Our target is a glutaredoxin from Phenylobacterium sp.: MLVDFILLCEGMLDKMGEKMKVEIYSIPNCAACKKAKALAENKGHNVDYKVLGVDFTHLEMAKKFPKAVSVPQIVVDGEHIGGYVELEKLLK

We start from this antibody Fv: VH: QVQLKQSGPGLVQPSQSLSITCTVSGFSLTNNEVHWVRQSPGKGLEWLGLILFNGRTYYSPAFISRLSISEDNSKSQVFFKMNSLQADDTAIYFCARVISEGLGGAMDYWGQGTSVTVSS VL: DIVMTQSQKFMSTTVGDRVSITCKASQNGDFLVAWYQQKPGQSPKLLIYSDSRRYTGVPDRFTGSGSGTDFTLTISNMQSEDLADYFCQQVDDKYRYTFGGGTKLEIK

This is the structural model for those sequences.
């Protein structure tokens, strides 16, 4: 029982302490982009907030996210997950 | 409805400056880019430069020494100024919109053009 | 900067034909290609963006293709309203956009 409790707590701490890299591809005045940033920061993740024309180009957007028609586009630990809705589901 | 409406002089003396105002409606300058392109007889289209939503500018290397683009977001206006015009600067000058997402940097709406003649 | 060359300045065609307008980049690299149509006295109109994506409202007889340095705008079943000038454009990651010299379609 004590050993099982310690193992459970270690698993919970690892899960709660896991810090992910969250890259957010955005534009100015994007409410969903700002919400995505706030969500990831409030959960303790490392956020890289990128802005079109400052941090990336139309070419990079089109090549990295060829099916995307909107922002934000979100990459978590190198994996493209989609937009705000997908991030919210991931970070519950 | 998206529109870009241009104003400015049609006749310019050599060595003088060209100023064109592009007034936009149906979209916000804070979310979009405005590009400038000219079309001269026999040469086709030449990209001149752009202004981003945050006021940052990029200029074609061929024009950077004499070109200035600025904006007034509160008036929905973009200002184009080119100095030291010569005869081979005779062209139709366009402003054009590039949306910030979706079209790969392509120009989907164009102004009506400003026909500029540099007299000798 | 990347130079875009449209080697044919004029092309003769007839209604119903399949027409291919070529555009060659001066170097292989990272860029996107757009295509524009322009009729006399009018501003250019976007046809194709991101190499092969058709802009809203553009008839499906217009097709963009190509990769590397070689890009093509194809018009299947040529219509009289398609008689115009056509320009390619490259969009790179350095904000150094350039246009091709243009191709005018004429009636044979």
């Amino acid at each position: 029982m004590l050993v099982d409790f310690i193992l459970l707590c270690e698993g919970m701490l690892d899960k709660m302490g896991e810090k992910m890299k969250v890259e957010i591809y955005s534009i100015p005045n994007c409410a969903a982009c700002k919400k995505a940033k706030a969500l990831a920061e409030n959960k303790g993740h490392n956020v890289d907030y990128k802005v079109l024309g400052v941090d990336f180009t139309h070419l990079e957007m089109a090549k990295k996210f060829p099916k995307a028609v909107s922002v934000p586009q979100i990459v978590v630990d190198g994996e493209h997950i989609g937009g705000y809705v997908e991030l919210e589901k991931l970070l519950k | 409805q998206v529109q870009l409406k241009q104003s400015g002089p049609g006749l310019v003396q050599p060595s003088q400056s060209l100023s064109i105002t592009c007034t936009v409606s149906g979209f916000s300058l804070t979310n979009n880019e405005v590009h400038w392109v000219r079309q001269s007889p026999g040469k086709g289209l030449e990209w001149l430069g752009l202004i981003l939503f945050n006021g940052r500018t990029y200029y074609s290397p061929a024009f950077i020494s004499r070109l200035s683009i600025s904006e007034d977001n509160s008036k929905s206006q973009v200002f184009f100024k080119m100095n030291s015009l010569q005869a081979d600067d005779t062209a139709i000058y366009f402003c054009a919109r590039v949306i910030s997402e979706g079209l790969g940097g392509a120009m989907d709406y164009w102004g009506q053009g400003t026909s500029v003649t540099v007299s000798s | 900067d990347i130079v875009m060359t449209q080697s044919q300045k004029f092309m003769s065609t007839t209604v119903g034909d399949r027409v291919s307008i070529t555009c060659k980049a001066s170097q292989n690299g990272d860029f996107l290609v757009a295509w524009y149509q322009q009729k006399p006295g009018q501003s250019p109109k976007l046809l194709i963006y991101s190499d092969s994506r058709r802009y809203t409202g553009v008839p499906d007889r217009f097709t963009g293709s190509g990769s590397g340095t070689d890009f093509t705008l194809t018009i299947s079943n040529m219509q009289s309203e398609d008689l115009a000038d056509y320009f390619c454009q490259q969009v790179d990651d350095k904000y150094r956009y350039t246009f091709g010299g243009g191709t005018k379609l004429e009636i044979k």

The heavy chain is HC and the light chain LC, each numbered sequentially. Nothing here is measured: all structures and outcomes are computed predictions.

The site spans target loops around P28, G53 and V71 and a helix carrying H58, L59, A62 and K63. HC covers those loops and hydrogen-bonds to target H58 through its E33, while LC lies along the helix. This design is our first baseline.

The first candidate, HC G105H + LC D92A, is predicted to bind worse. HC G105 only grazes target H58, and LC D92 target L59. With no reliable pose afterward, we can only guess that histidine crowds the space glycine leaves.

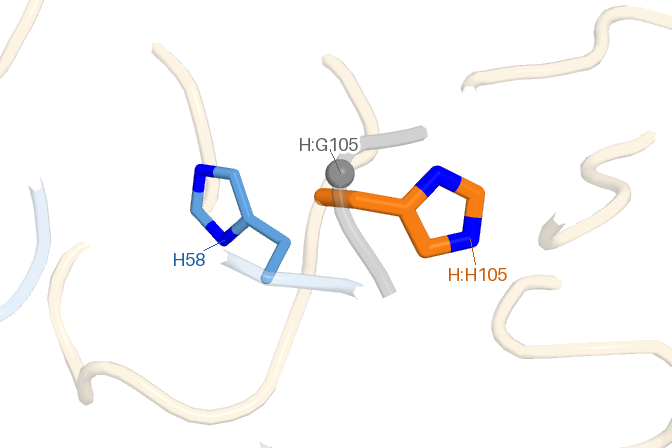
HC G105H beside target H58, with the old residue gray, the new orange and the target blue. Throughout, dashed lines are the polar contacts of just the one model drawn; the description keeps to bonds found in a majority of the models.

LC R53K + LC D93L is expected to be a far weaker binder, and its placement is uncertain. In the baseline, LC R53 hydrogen-bonds to the target P66 backbone and LC D93 rests against target T57 and L59. Lysine may not reproduce arginine's bond, and leucine removes a charge.

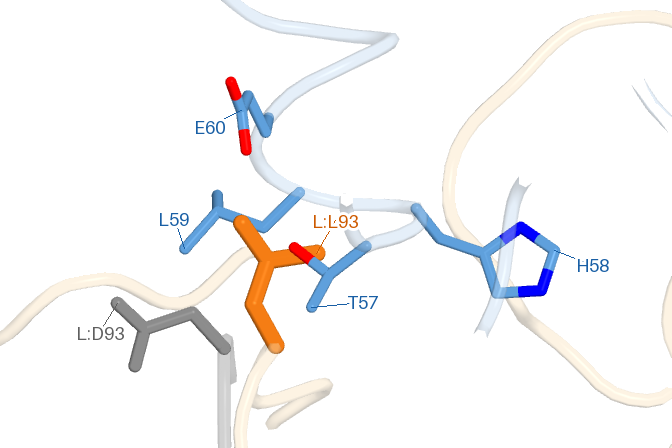
LC D93L overlaid on the earlier pose, near target T57, H58, L59 and E60.

HC F53T + HC G102S is predicted to bind far better. The phenylalanine lay against target P28 and V51; threonine instead hydrogen-bonds to target N29, which HC T30 releases. The serine brushes target A68 and V69, and HC N54 now meets target P28. A smaller side chain may let the HC loop settle closer. Both swaps enter the baseline.

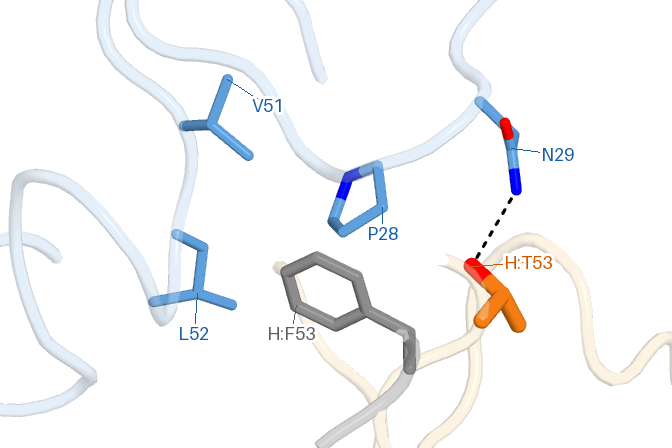
HC F53T with target P28, N29, V51 and L52.

For HC R56T + LC D93L, the prediction is much worse binding, with no dependable pose. Threonine is probably too short to keep the arginine's contacts with target G53 and V54. LC D93 only skims target T57 and L59 here, but its swap to leucine recurs, making it a suspect too.

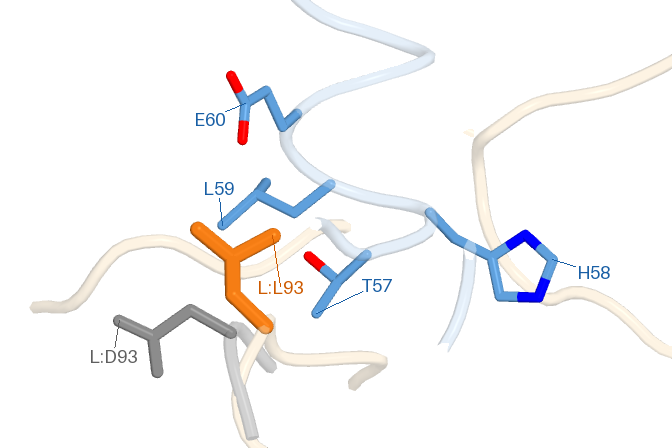
LC D93L placed on the earlier pose, beside target T57, H58 and L59.

HC N54S + LC Y95I is predicted to be very harmful. HC N54 touches target P28, while LC Y95 spans target G53, T57 and H58, hydrogen-bonding to the histidine. The new pose is unresolved, but isoleucine has neither tyrosine's reach nor its hydroxyl.

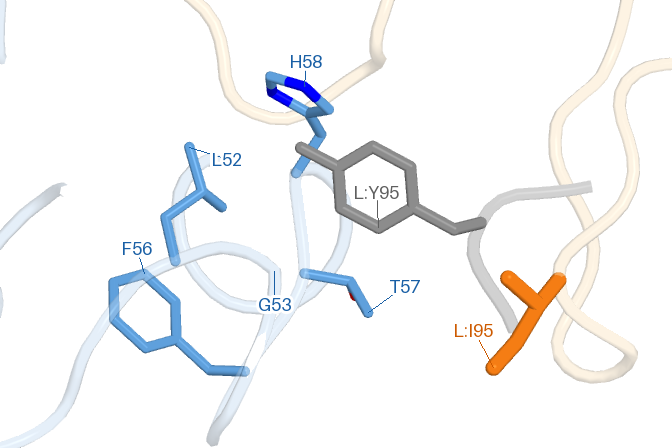
LC Y95I superimposed on the earlier pose, among target G53, T57 and H58.

With HC T53F + HC E101L, we expect a weaker binder. The restored phenylalanine touches target N29 without the hydrogen bond. Leucine adds target I27 and V69 to the glutamate's S70 and V71, while HC S100 loses I27. Extra hydrophobic contact need not pay for lost polar groups.

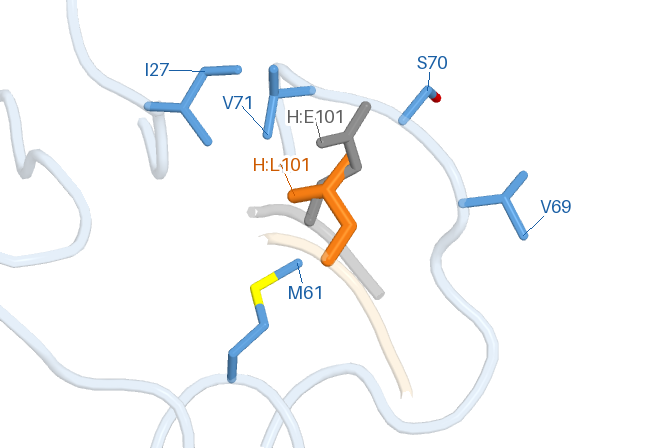
HC E101L with target I27, V69, S70 and V71.

HC L52I + LC D92Y is predicted to bind far worse. The antibody adopts a different pose: HC position 52 moves from target G53 to D55, F56 and T57, and the tyrosine finds no stable partner. Isoleucine's earlier branching or tyrosine's bulk could be responsible.

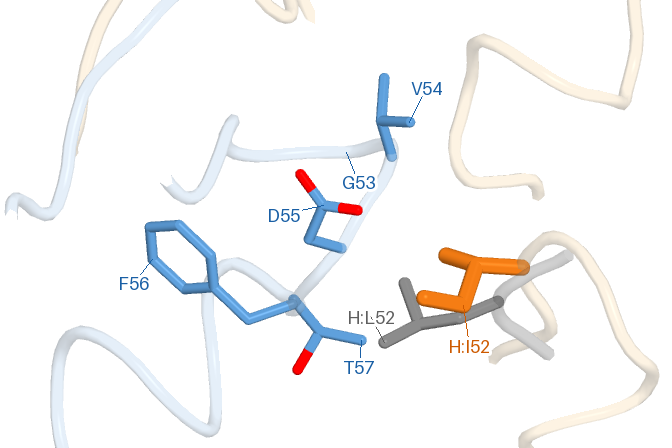
HC L52I near target G53, D55, F56 and T57, with the old binder laid onto the new pose.

A much weaker binder is expected from HC G105S + LC S50W. The original residues sit just at the edge of target H58 and A62, respectively. No trustworthy pose emerges; perhaps these small residues leave clearance that the helix needs.

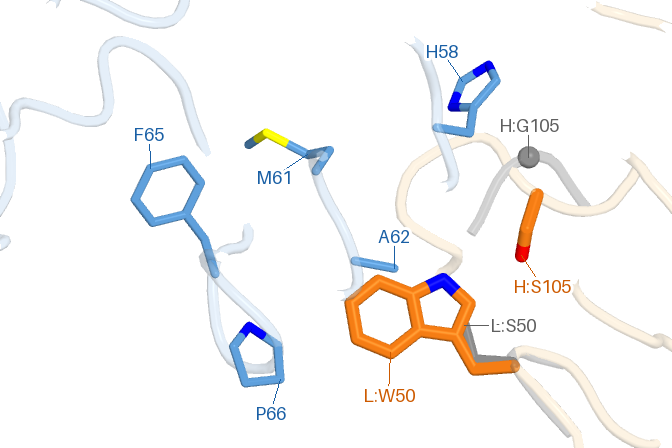
LC S50W + HC G105S overlaid on the earlier pose, near target H58 and A62.

HC S100N + LC D30E is predicted to be harmful. Asparagine keeps target I27 and adds target L52; glutamate keeps the target L59 contact and K63 salt bridge. These contacts don't explain the decline.

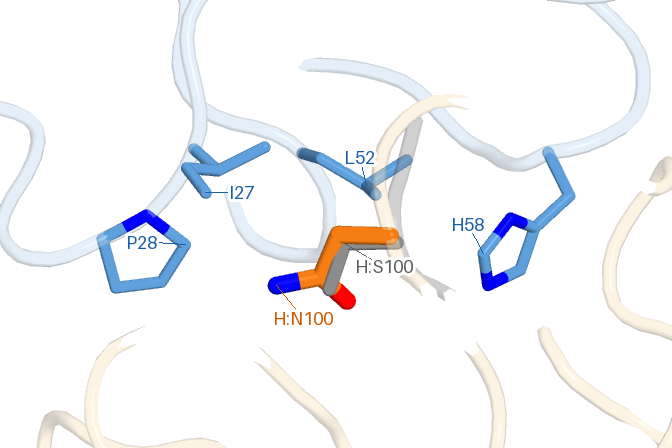
HC S100N with target I27, P28, L52 and H58.

HC L52F + HC I99N is predicted to bind better. Where leucine met only target G53, phenylalanine also covers target P28 and L52, a nonpolar patch that suits a ring. HC position 99 still just brushes target H58, and HC T53 trades its hydrogen bond for packing against target P28 and N29. The ring is the likelier contributor, and both swaps join the baseline.

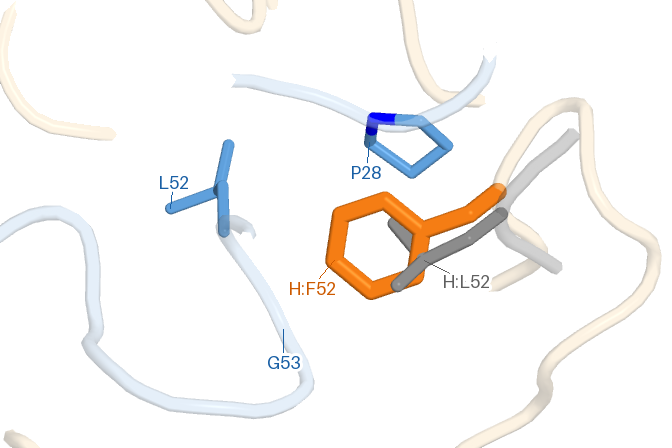
HC L52F with target P28, L52 and G53.

We expect HC R56L + HC Y58T to be a far weaker binder. Leucine keeps only a trace of the arginine's contact with target V54. Threonine loses the tyrosine's hydrogen bond to the target G53 backbone, presumably for lack of reach.

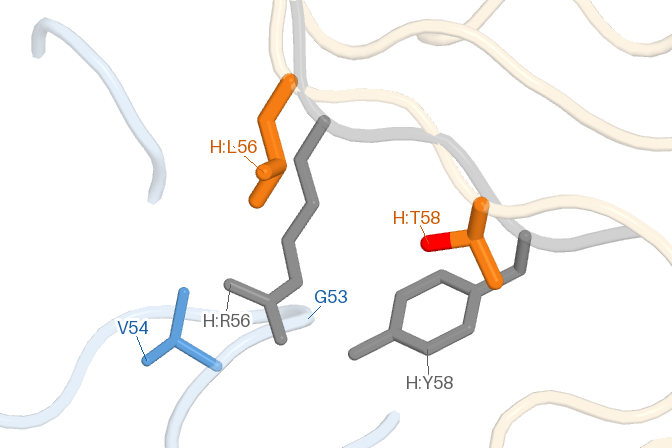
HC R56L + HC Y58T beside target G53 and V54.

HC T53N + HC V98L is predicted to be very harmful. Asparagine largely lets go of target P28 and N29. Leucine still meets target H58, but that histidine loses its packing with HC E33 and its hydrogen bond to the HC G105 backbone, suggesting that the extra bulk displaces it.

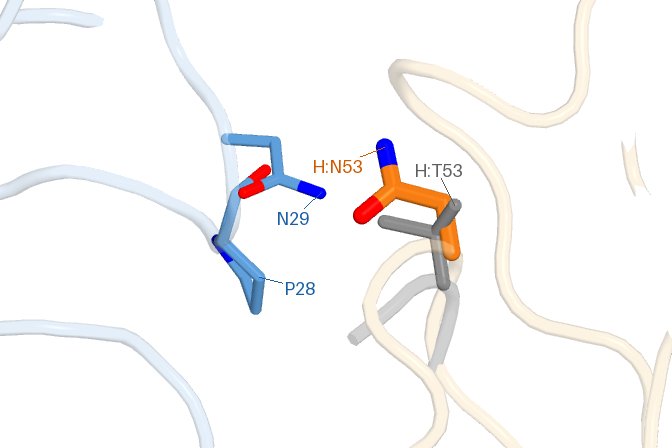
HC T53N beside target P28 and N29.

The candidate HC T53I + HC E101S is predicted to bind much worse. Isoleucine shifts from target P28 and N29 to I27 and P28, and HC F52 loses P28. Serine, seemingly too short, gives up the glutamate's contact with target I27 and its hydrogen bond to the target V71 backbone.

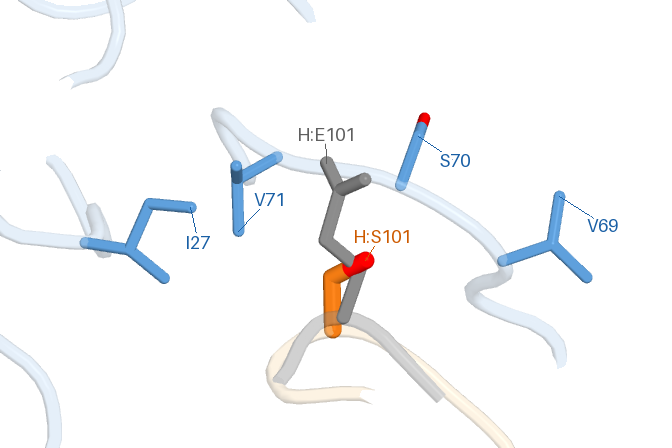
HC E101S with target I27, V69, S70 and V71.

HC R56L + LC V91I is expected to be a stronger binder. Leucine sits against target G53 rather than the arginine's V54, HC Y58 now packs against G53 too, and isoleucine just reaches target L59. Both swaps pass into the baseline. Since HC R56L is tolerated here, its earlier partner, HC Y58T, probably caused that decline.

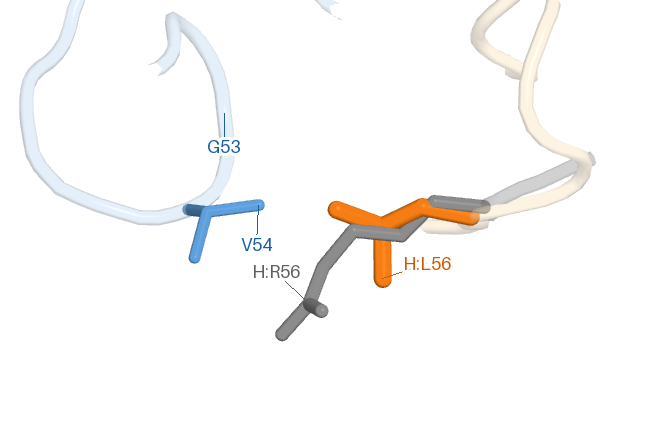
HC R56L beside target G53 and V54.

Much worse binding is predicted for LC D30S + LC I91P. Serine still touches target K63 but cannot form the aspartate's salt bridge. Proline loses the light contact with target L59 and may distort its own loop.

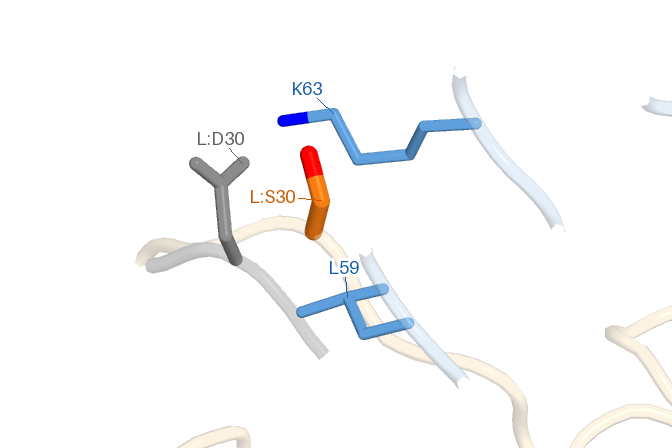
LC D30S with target L59 and K63.

LC L32E + LC R53F is expected to be a far weaker binder. Glutamate keeps target L59 but loses A62, putting a charge on a nonpolar face. Phenylalanine only grazes target P66 and cannot replace arginine's hydrogen bond to that backbone.

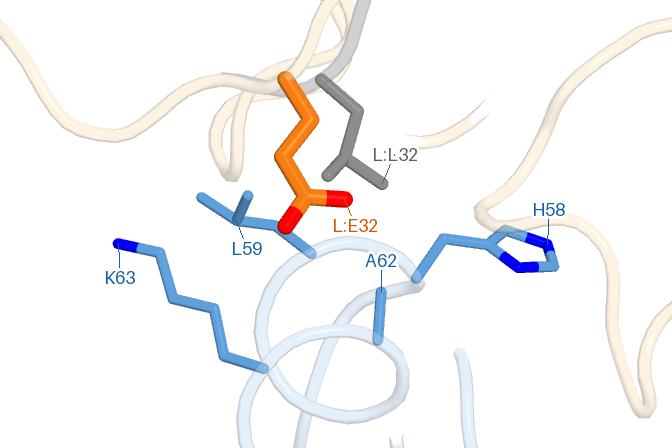
LC L32E with target H58, L59, A62 and K63.

HC Y58D + HC S100D is predicted to bind far worse. No convincing pose results, but aspartate seems ill suited to replace either the tyrosine bonded to the target G53 backbone or the serine against hydrophobic target I27.

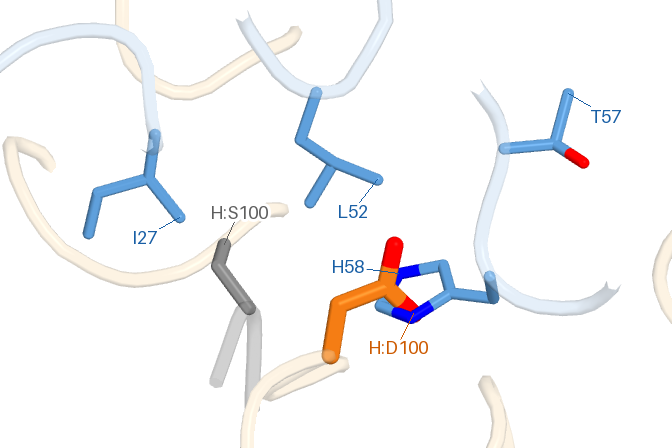
HC S100D laid onto the earlier pose, near target I27, L52, T57 and H58.

The best design carries HC L52F + F53T + R56L + I99N + G102S and LC V91I. It has a confidently modelled interface and is predicted to bind far better than the start: VH: QVQLKQSGPGLVQPSQSLSITCTVSGFSLTNNEVHWVRQSPGKGLEWLGLIFTNGLTYYSPAFISRLSISEDNSKSQVFFKMNSLQADDTAIYFCARVNSESLGGAMDYWGQGTSVTVSS VL: DIVMTQSQKFMSTTVGDRVSITCKASQNGDFLVAWYQQKPGQSPKLLIYSDSRRYTGVPDRFTGSGSGTDFTLTISNMQSEDLADYFCQQIDDKYRYTFGGGTKLEIK

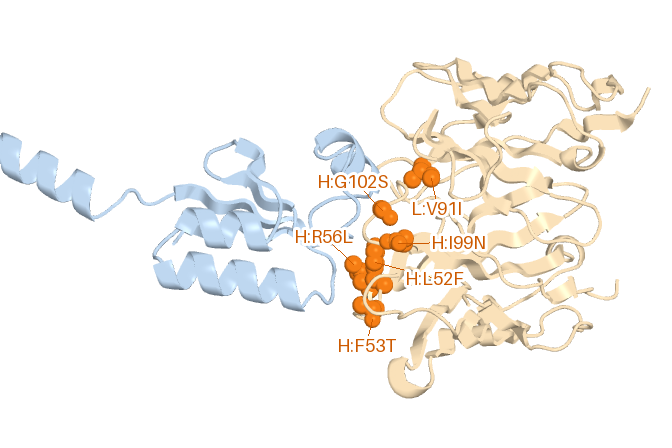
The final complex, with the target pale blue, the binder pale orange and changed side chains as orange spheres.

So what does this target want? Swaps came in pairs, so single preferences are inferences. Over target P28, L52 and G53, the predictions favor an aromatic at HC 52, a compact threonine at HC 53, asparagine at HC 54 and leucine at HC 56. They favor side chains that reach exposed target backbone: HC Y58 to G53, HC E101 to V71 and LC R53 to P66, with small serines at HC 100 and 102 against target I27 and V69.

Along the helix, they favor HC E33, V98 and G105 around target H58, hydrophobic LC L32 on target L59 and A62, acidic LC D30 opposite target K63, and LC D93 and Y95 at target T57. They disfavor added bulk around target H58, new charges on the nonpolar patches, and replacements too short or too nonpolar to keep those backbone bonds and the salt bridge.